Engineer: How does a small protein grip a site that mixes exposed strand backbone, greasy side chains and charged loops? The target is a bacterial histidine phosphatase family protein.

Target sequence: MNNLFLRHGEVQNLKNIQYGSLPGYFLSEKGVLQAKKIGKLIKKDYKIKKIISSPLLRARETALAVNESLGLDITYSQNLTEWPGVSNWHGLTIEEIKLTADYKSYNEKSITLIKTKEPLEKVYERVFKLFSNNTDTLFISHQDTIRAFTYFYLKDENFSINRPYHCELQLIKNQNILSMTV

Starting minibinder: MKEKYTLKPNFPKEGEAFEKLKKAIEKHGGELEDVEVIENGNRETFILDVVINPESFGSMMSHLEKILESVQ

Backbone model:
């Protein structure tokens, strides 16, 4: 079984906004190059038969760039969209978010106490549905959606085990993560 | 021509695991340029900057995968 997770490439974000689940953020030039490089690595070293991607623009662009080397079928699934997170953070800068009370809870092992539009358990459930029903699949998704998956799949007590970089490719298997970036 | 990769294995804490990973990297001709360790309860994440020939990368990763499976 060779299911892999990939966080989308670097996004053009000159104002350093927490874009969360917001649409319309596209890949930077570096993000496109990251995706092309990881696609070549996947072609060479892994056996992937299909791509399932988040429909958000940044993930779609990553999927297309990765697929330049792979030439696989791509399908899009709402089950891979970003976790909407703490609703009052959308549109704020990272520095502004650090001043909120929920930021402390987010970083101090109290993430399940924060009121959110979508509980982390629901994010896990929607991703696990894809993970358990597919093999040899590349899942292209977002930072907190992948983190929500590993939070429950690996019993990550502090929501701290997984923090994927842009275009970080992850093999999540048994009790382990093995990942790489190029 | 060697290239640089950043690897981030995460696994249950095990006293000999890092040395096994380091030896496997070196066995495949990899050079470990930097190491960072992040602890989370009974688990560790290593952040490893590895310089290796791309033709050896796949075999190295297969070896690392086997090591991680054994630390459970």
């Amino acid at each position: 079984m060779n299911n892999l997770f990939l966080r989308h490439g670097e996004v053009q974000n000159l104002k350093n906004i927490q874009y969360g689940s917001l649409p319309g953020y596209f890949l930077s030039e570096k993000g496109v190059l990251q995706a092309k490089k990881i696609g070549k690595l996947i072609k060479k070293d892994y056996k992937i038969k299909k791509i399932i991607s988040s429909p958000l623009l940044r993930a779609r662009e990553t999927a297309l760039a990765v697929n330049e080397s792979l030439g696989l079928d791509i399908t899009y699934s709402q089950n891979l969209t970003e976790w909407p997170g703490v609703s009052n953070w959308h549109g704020l800068t990272i520095e502004e978010i650090k001043l909120t009370a929920d930021y402390k809870s987010y970083n101090e092992k109290s993430i399940t106490l924060i009121k959110t539009k979508e509980p982390l358990e629901k994010v896990y459930e929607r991703v696990f549905k894809l993970f358990s029903n597919n093999t040899d699949t590349l899942f292209i998704s977002h930072q907190d959606t992948i983190r929500a998956f590993t939070y429950f799949y690996l019993k990550d007590e502090n929501f701290s085990i997984n923090r994927p970089y842009h275009c970080e490719l992850q093999l999540i298997k048994n009790q382990n993560i093995l990942s790489m970036t190029v | 021509m060697k290239e640089k990769y950043t690897l981030k294995p995460n696994f249950p804490k095990e006293g000999e695991a890092f040395e096994k990973l380091k030896k496997a990297i070196e066995k495949h001709g990899g050079e470990l340029e930097d190491v960072e360790v992040i602890e989370n309860g009974n688990r560790e994440t290593f952040i490893l900057d590895v310089v290796i020939n791309p033709e050896s990368f796949g075999s190295m990763m297969s070896h690392l995968e086997k090591i991680l499976e054994s630390v459970q």

Analyst: It has to match hydrogen bonds while burying nonpolar surface. Every structure and binding effect here is computed, not measured.

Engineer: Take the binder mutations Thr6Val and Asn10Tyr. Both first-strand residues pair backbones with the target, at Thr181 and Ile177 respectively, and Asn10 also contacts target Ile161 and Ile177.

Analyst: Predicted affinity is higher, so this becomes the parent sequence. Both pairings persist, while Tyr10 lies against target Leu154, Asp156, Asn162 and Ile177 and hydrogen-bonds to Asp156. A ring with a polar tip plausibly suits this mixed patch, though neither mutation is tested alone.

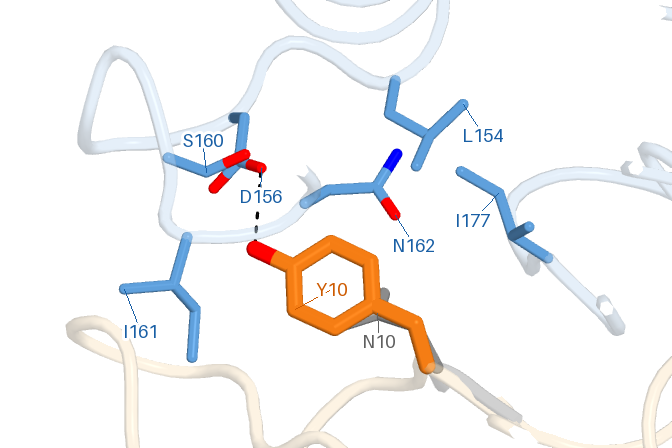
Asn10Tyr near target Leu154, Asp156 and Ile177, with the old side chain gray, the new orange and target residues blue. Here and below, any dashes link polar atoms that lie close in one sampled model; the text follows the consensus of the predictions, so the two can differ.

Engineer: What about Phe57Met with Leu64Arg, in the binder's second helix? Phe57 rests on target Leu41 and Met180, and Leu64 grazes target Leu178.

Analyst: The predicted effect is strongly negative. No reliable bound arrangement emerges, so I can only suspect that losing a ring and adding charge disrupts a nonpolar face.

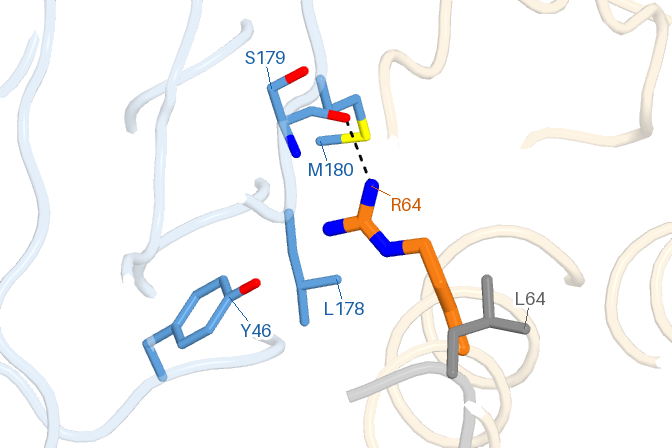
Leu64Arg with target Tyr46, Leu178 and Met180.

Engineer: And Asn42Tyr with Gly58Asn? The backbone of loop residue Asn42 bonds to target Glu157, while helical Gly58 just brushes target Asp45.

Analyst: They are predicted to diminish binding sharply. Tyr42 bonds to the backbone of target Lys155 and Asn58 meets Asp45, but binder Glu65 loses contacts with target Tyr46 and Lys173. Added bulk may displace the helix.

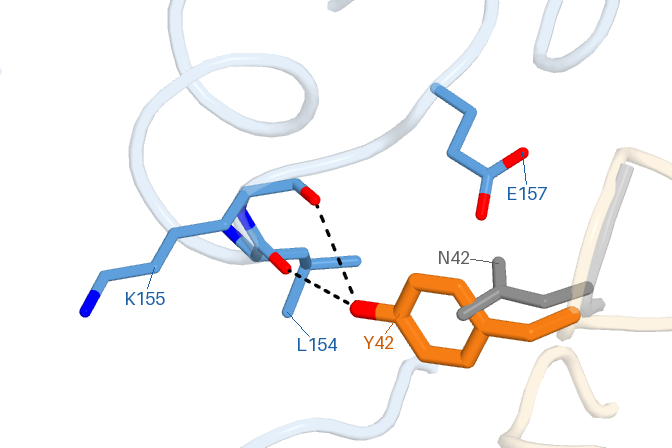
Asn42Tyr with target Leu154, Lys155 and Glu157.

Engineer: Suppose Phe57Met comes alone, replacing the ring against target Leu41 and Met180.

Analyst: It is predicted to be deleterious, though less so than alongside Leu64Arg. Met57 keeps only Met180, suggesting that a broad ring spans both partners better.

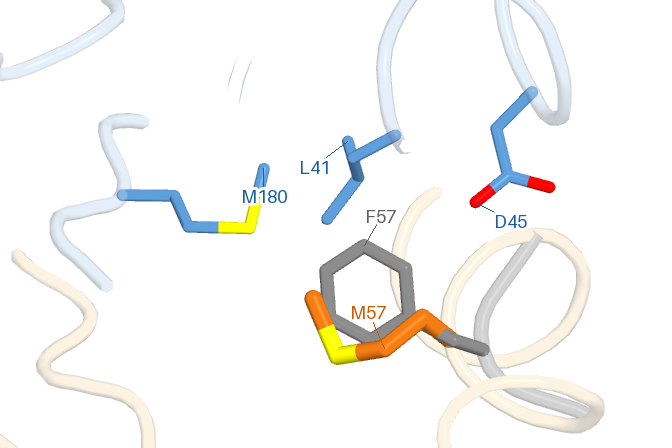
Phe57Met with target Leu41, Asp45 and Met180.

Engineer: Consider Glu65Pro, in the same helix. Glu65 hydrogen-bonds to target Tyr46, touches Leu171 and forms a salt bridge with Lys173.

Analyst: Predicted affinity is lower. Pro65 touches target Asn2 and Leu171 but makes neither polar link, and binder Val6 loses its backbone pairing. Proline may also distort the helix.

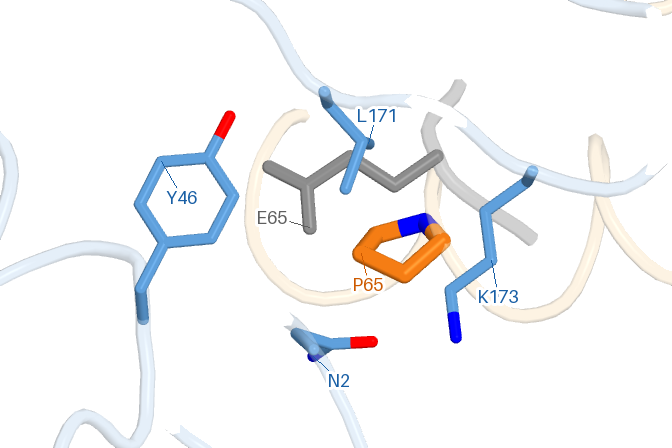
Glu65Pro, with the old binder overlaid on the new pose, near target Asn2, Tyr46, Leu171 and Lys173.

Engineer: How do the strand mutations Phe11Tyr and Glu39Met fare? Phe11 sits against target Asn176, and Glu39 hardly reaches target Ile161.

Analyst: Their predicted effect is negative. Tyr11 retains Asn176, Met39 finds no lasting partner, and binder Asn42 loses its bond to target Glu157. The cause is unclear from these contacts.

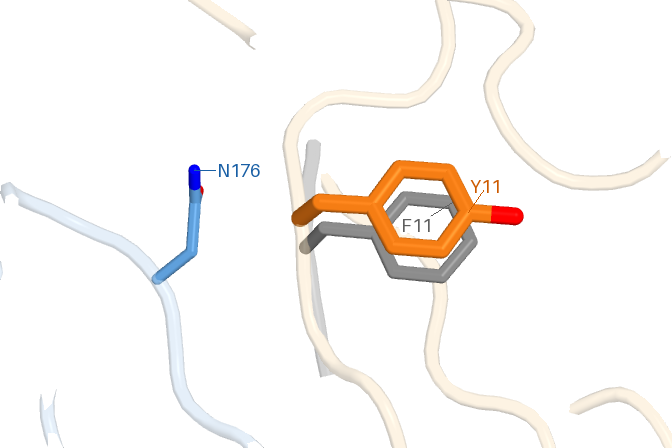
Phe11Tyr with target Asn176.

Engineer: What of Glu39Leu with Asn40Tyr? Beside the marginal Glu39 in the second strand, Asn40 hydrogen-bonds to target Asn158 and also touches Ser160 and Ile161.

Analyst: Predicted affinity is much lower. Leu39 has no stable contact, and Tyr40 touches Asn158 and Ile161 without the hydrogen bond. The ring may fit this loop poorly, though either mutation could contribute.

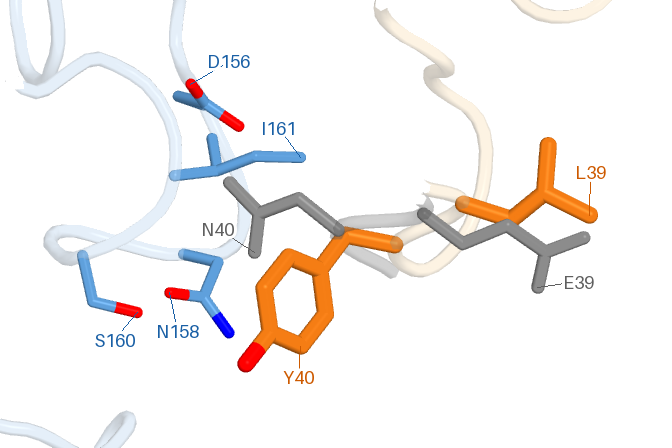
Asn40Tyr and Glu39Leu with target Asn158, Ser160 and Ile161.

Engineer: Then Asn40His alone, replacing that same partner of target Asn158?

Analyst: That is predicted to diminish binding. His40 keeps only target Ile161, and binder Asn42 again loses its bond to Glu157. Polarity alone seems insufficient, so asparagine's geometry probably matters.

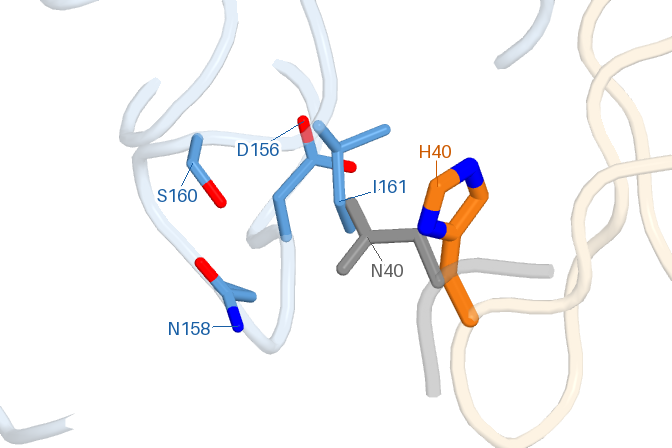
Asn40His with target Asn158, Ser160 and Ile161.

Engineer: Take Leu7Ala with Glu65Asp. First-strand Leu7 leans on target Met180, while Glu65 engages target Tyr46, Leu171 and Lys173.

Analyst: The pair is predicted to be roughly neutral, and the parent sequence stays. Ala7 only skims target Ser179. Asp65 loses Tyr46 but keeps the Lys173 salt bridge, and binder Glu69 adds another. Preserved charge pairing may offset the losses.

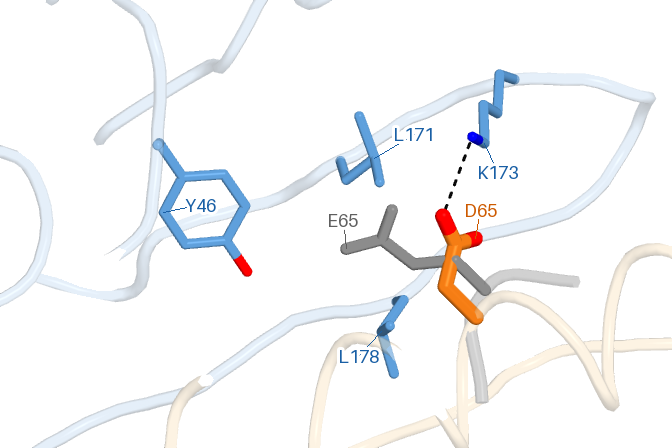
Glu65Asp with target Tyr46, Lys173 and Leu178.

Engineer: And Asn40Gln with Glu65Met, changing the partners of target Asn158 and Lys173?

Analyst: Here the predicted effect is negative. Gln40 touches Asn158 without hydrogen bonding, and Met65 lies along target Leu171, Lys173 and Leu178 with no salt bridge. Packing apparently fails to replace the polar links, though their separate contributions are unknown.

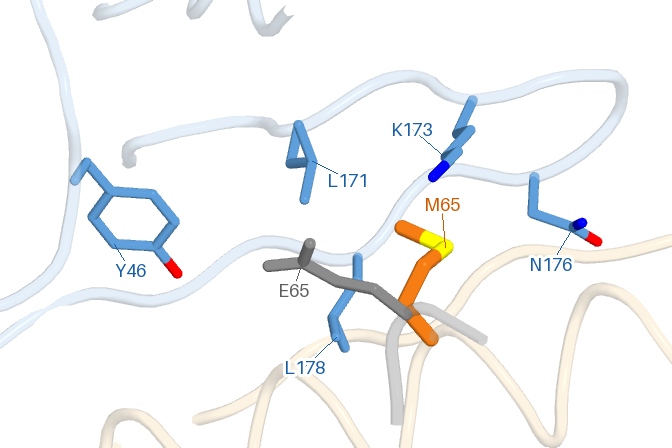
Glu65Met with target Leu171, Lys173 and Leu178.

Engineer: How about Leu7Gln with Asn40Ala, replacing the contact with target Met180 and the hydrogen bond to target Asn158?

Analyst: The variant is predicted to be highly deleterious. Gln7 makes only glancing contacts, Ala40 keeps just target Ile161, and binder Lys8 loses its backbone pairing with target Ser179. Two strands may loosen together.

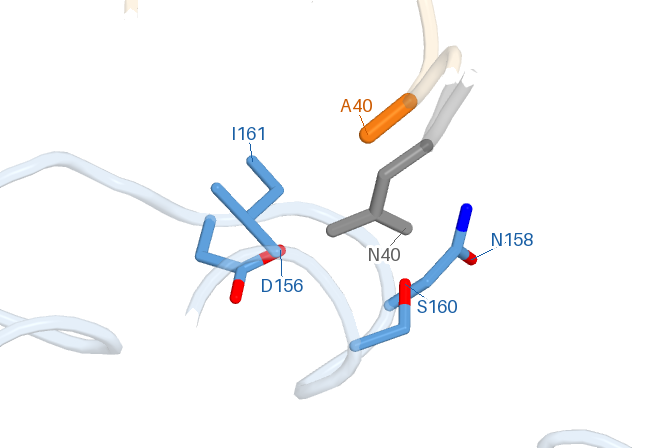
Asn40Ala with target Asn158, Ser160 and Ile161.

Engineer: What does Tyr5His do? Tyr5, in the first strand, nestles against target Leu41 and Val182.

Analyst: It gives lower predicted affinity. His5 only skims those residues and target Thr181, probably because its smaller, more polar ring covers a greasy patch poorly.

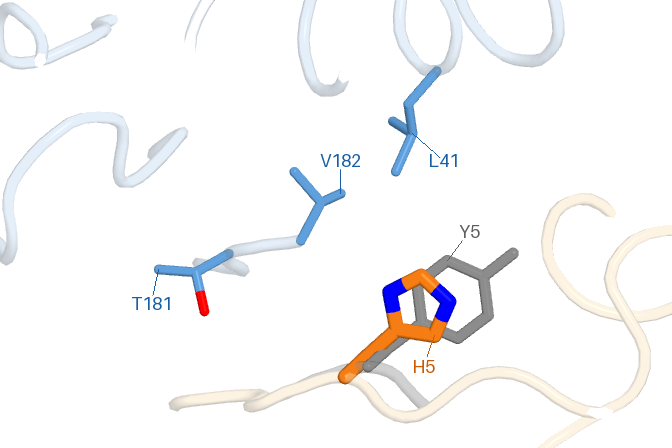
Tyr5His with target Leu41, Thr181 and Val182.

Engineer: And Glu55Leu? This helical glutamate has only a faint contact with target Lys44.

Analyst: Predicted binding is essentially unchanged, and the mutation is not kept. Leu55 makes no consistent target contact, so the position seems peripheral.

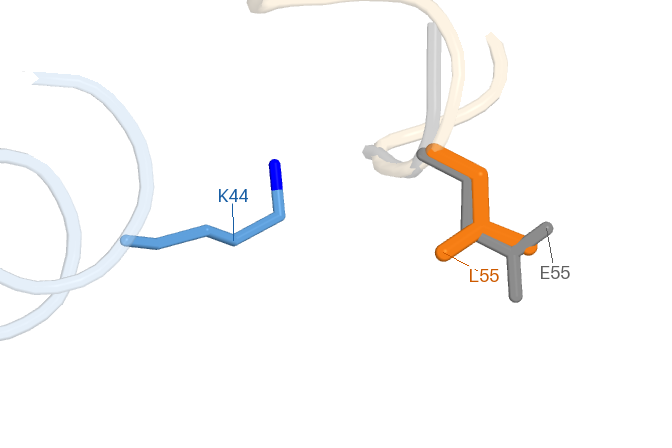
Glu55Leu with target Lys44.

Engineer: Consider Leu68Ile, late in that helix. Leu68 touches target Leu178, and its backbone bonds to target Asn176.

Analyst: It is predicted to boost binding and joins the parent sequence. Ile68 keeps the bond and now packs against Asn176 in place of Leu178, while binder Leu7 leaves target Met180. The branched shape may fit better, but the contacts offer no clear explanation.

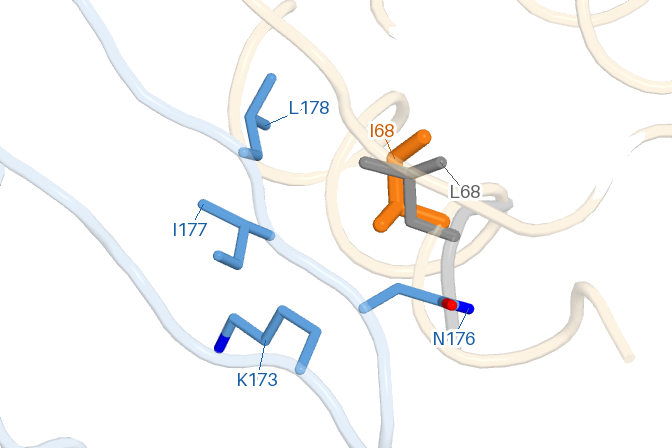
Leu68Ile with target Asn176 and Leu178.

Engineer: What about Tyr5Ser with Arg43Met? Tyr5 covers target Leu41 and Val182. Arg43, in the third strand, hydrogen-bonds to target Asn176 and the backbones of Leu154 and Gln175.

Analyst: Predicted affinity is far lower. Ser5 barely reaches target Thr181 and Val182, and Met43 merely grazes target Asp156. Nonpolar cover and a hydrogen-bond network vanish together, and either loss could matter.

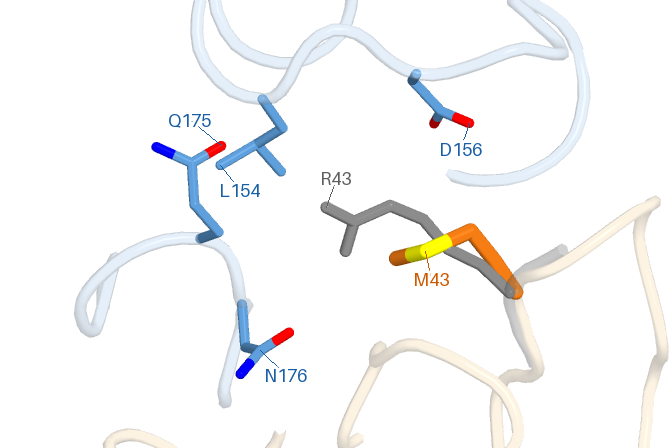
Arg43Met with target Leu154, Asp156, Gln175 and Asn176.

Engineer: Which design comes out best overall?

Analyst: The one carrying Thr6Val, Asn10Tyr and Leu68Ile. Its modelled interface is confident, and its predicted affinity is much higher than the starting design's.

Final sequence: MKEKYVLKPYFPKEGEAFEKLKKAIEKHGGELEDVEVIENGNRETFILDVVINPESFGSMMSHLEKIIESVQ

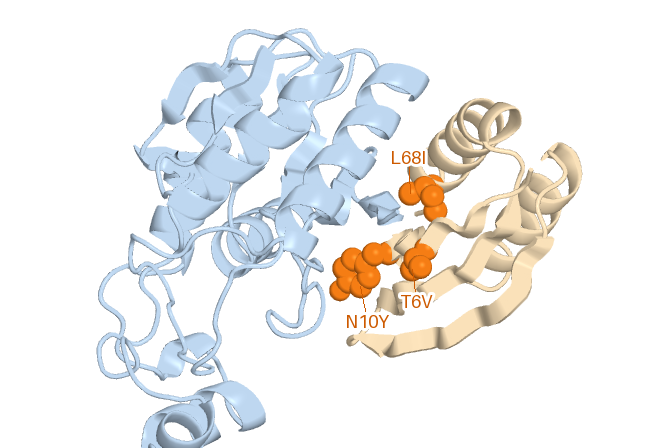
The whole final complex, with the target pale blue, the binder pale orange and side chains differing from the start as orange spheres.

Engineer: So what does this target want from a binder?

Analyst: The predictions favor a strand whose Val6, Lys8 and Tyr10 pair with the backbone of target Thr181, Ser179 and Ile177. Lys8 also forms a salt bridge with target Glu168, and Tyr10 reaches target Asp156. They favor large aromatics at binder positions 5 and 57 over target Leu41, Met180 and Val182, with isoleucine at 68 beside target Asn176.

Among polar contacts, they favor Asn40 against target Asn158, an acid at 65 facing target Lys173, and probably Arg43 for its hydrogen bonds. Binder position 55 looks tolerant. They disfavor shrinking those aromatics, replacing Asn40 or putting proline at 65. Arginine at 64 and added bulk at 42 and 58 also look risky, though that evidence comes only from paired mutations.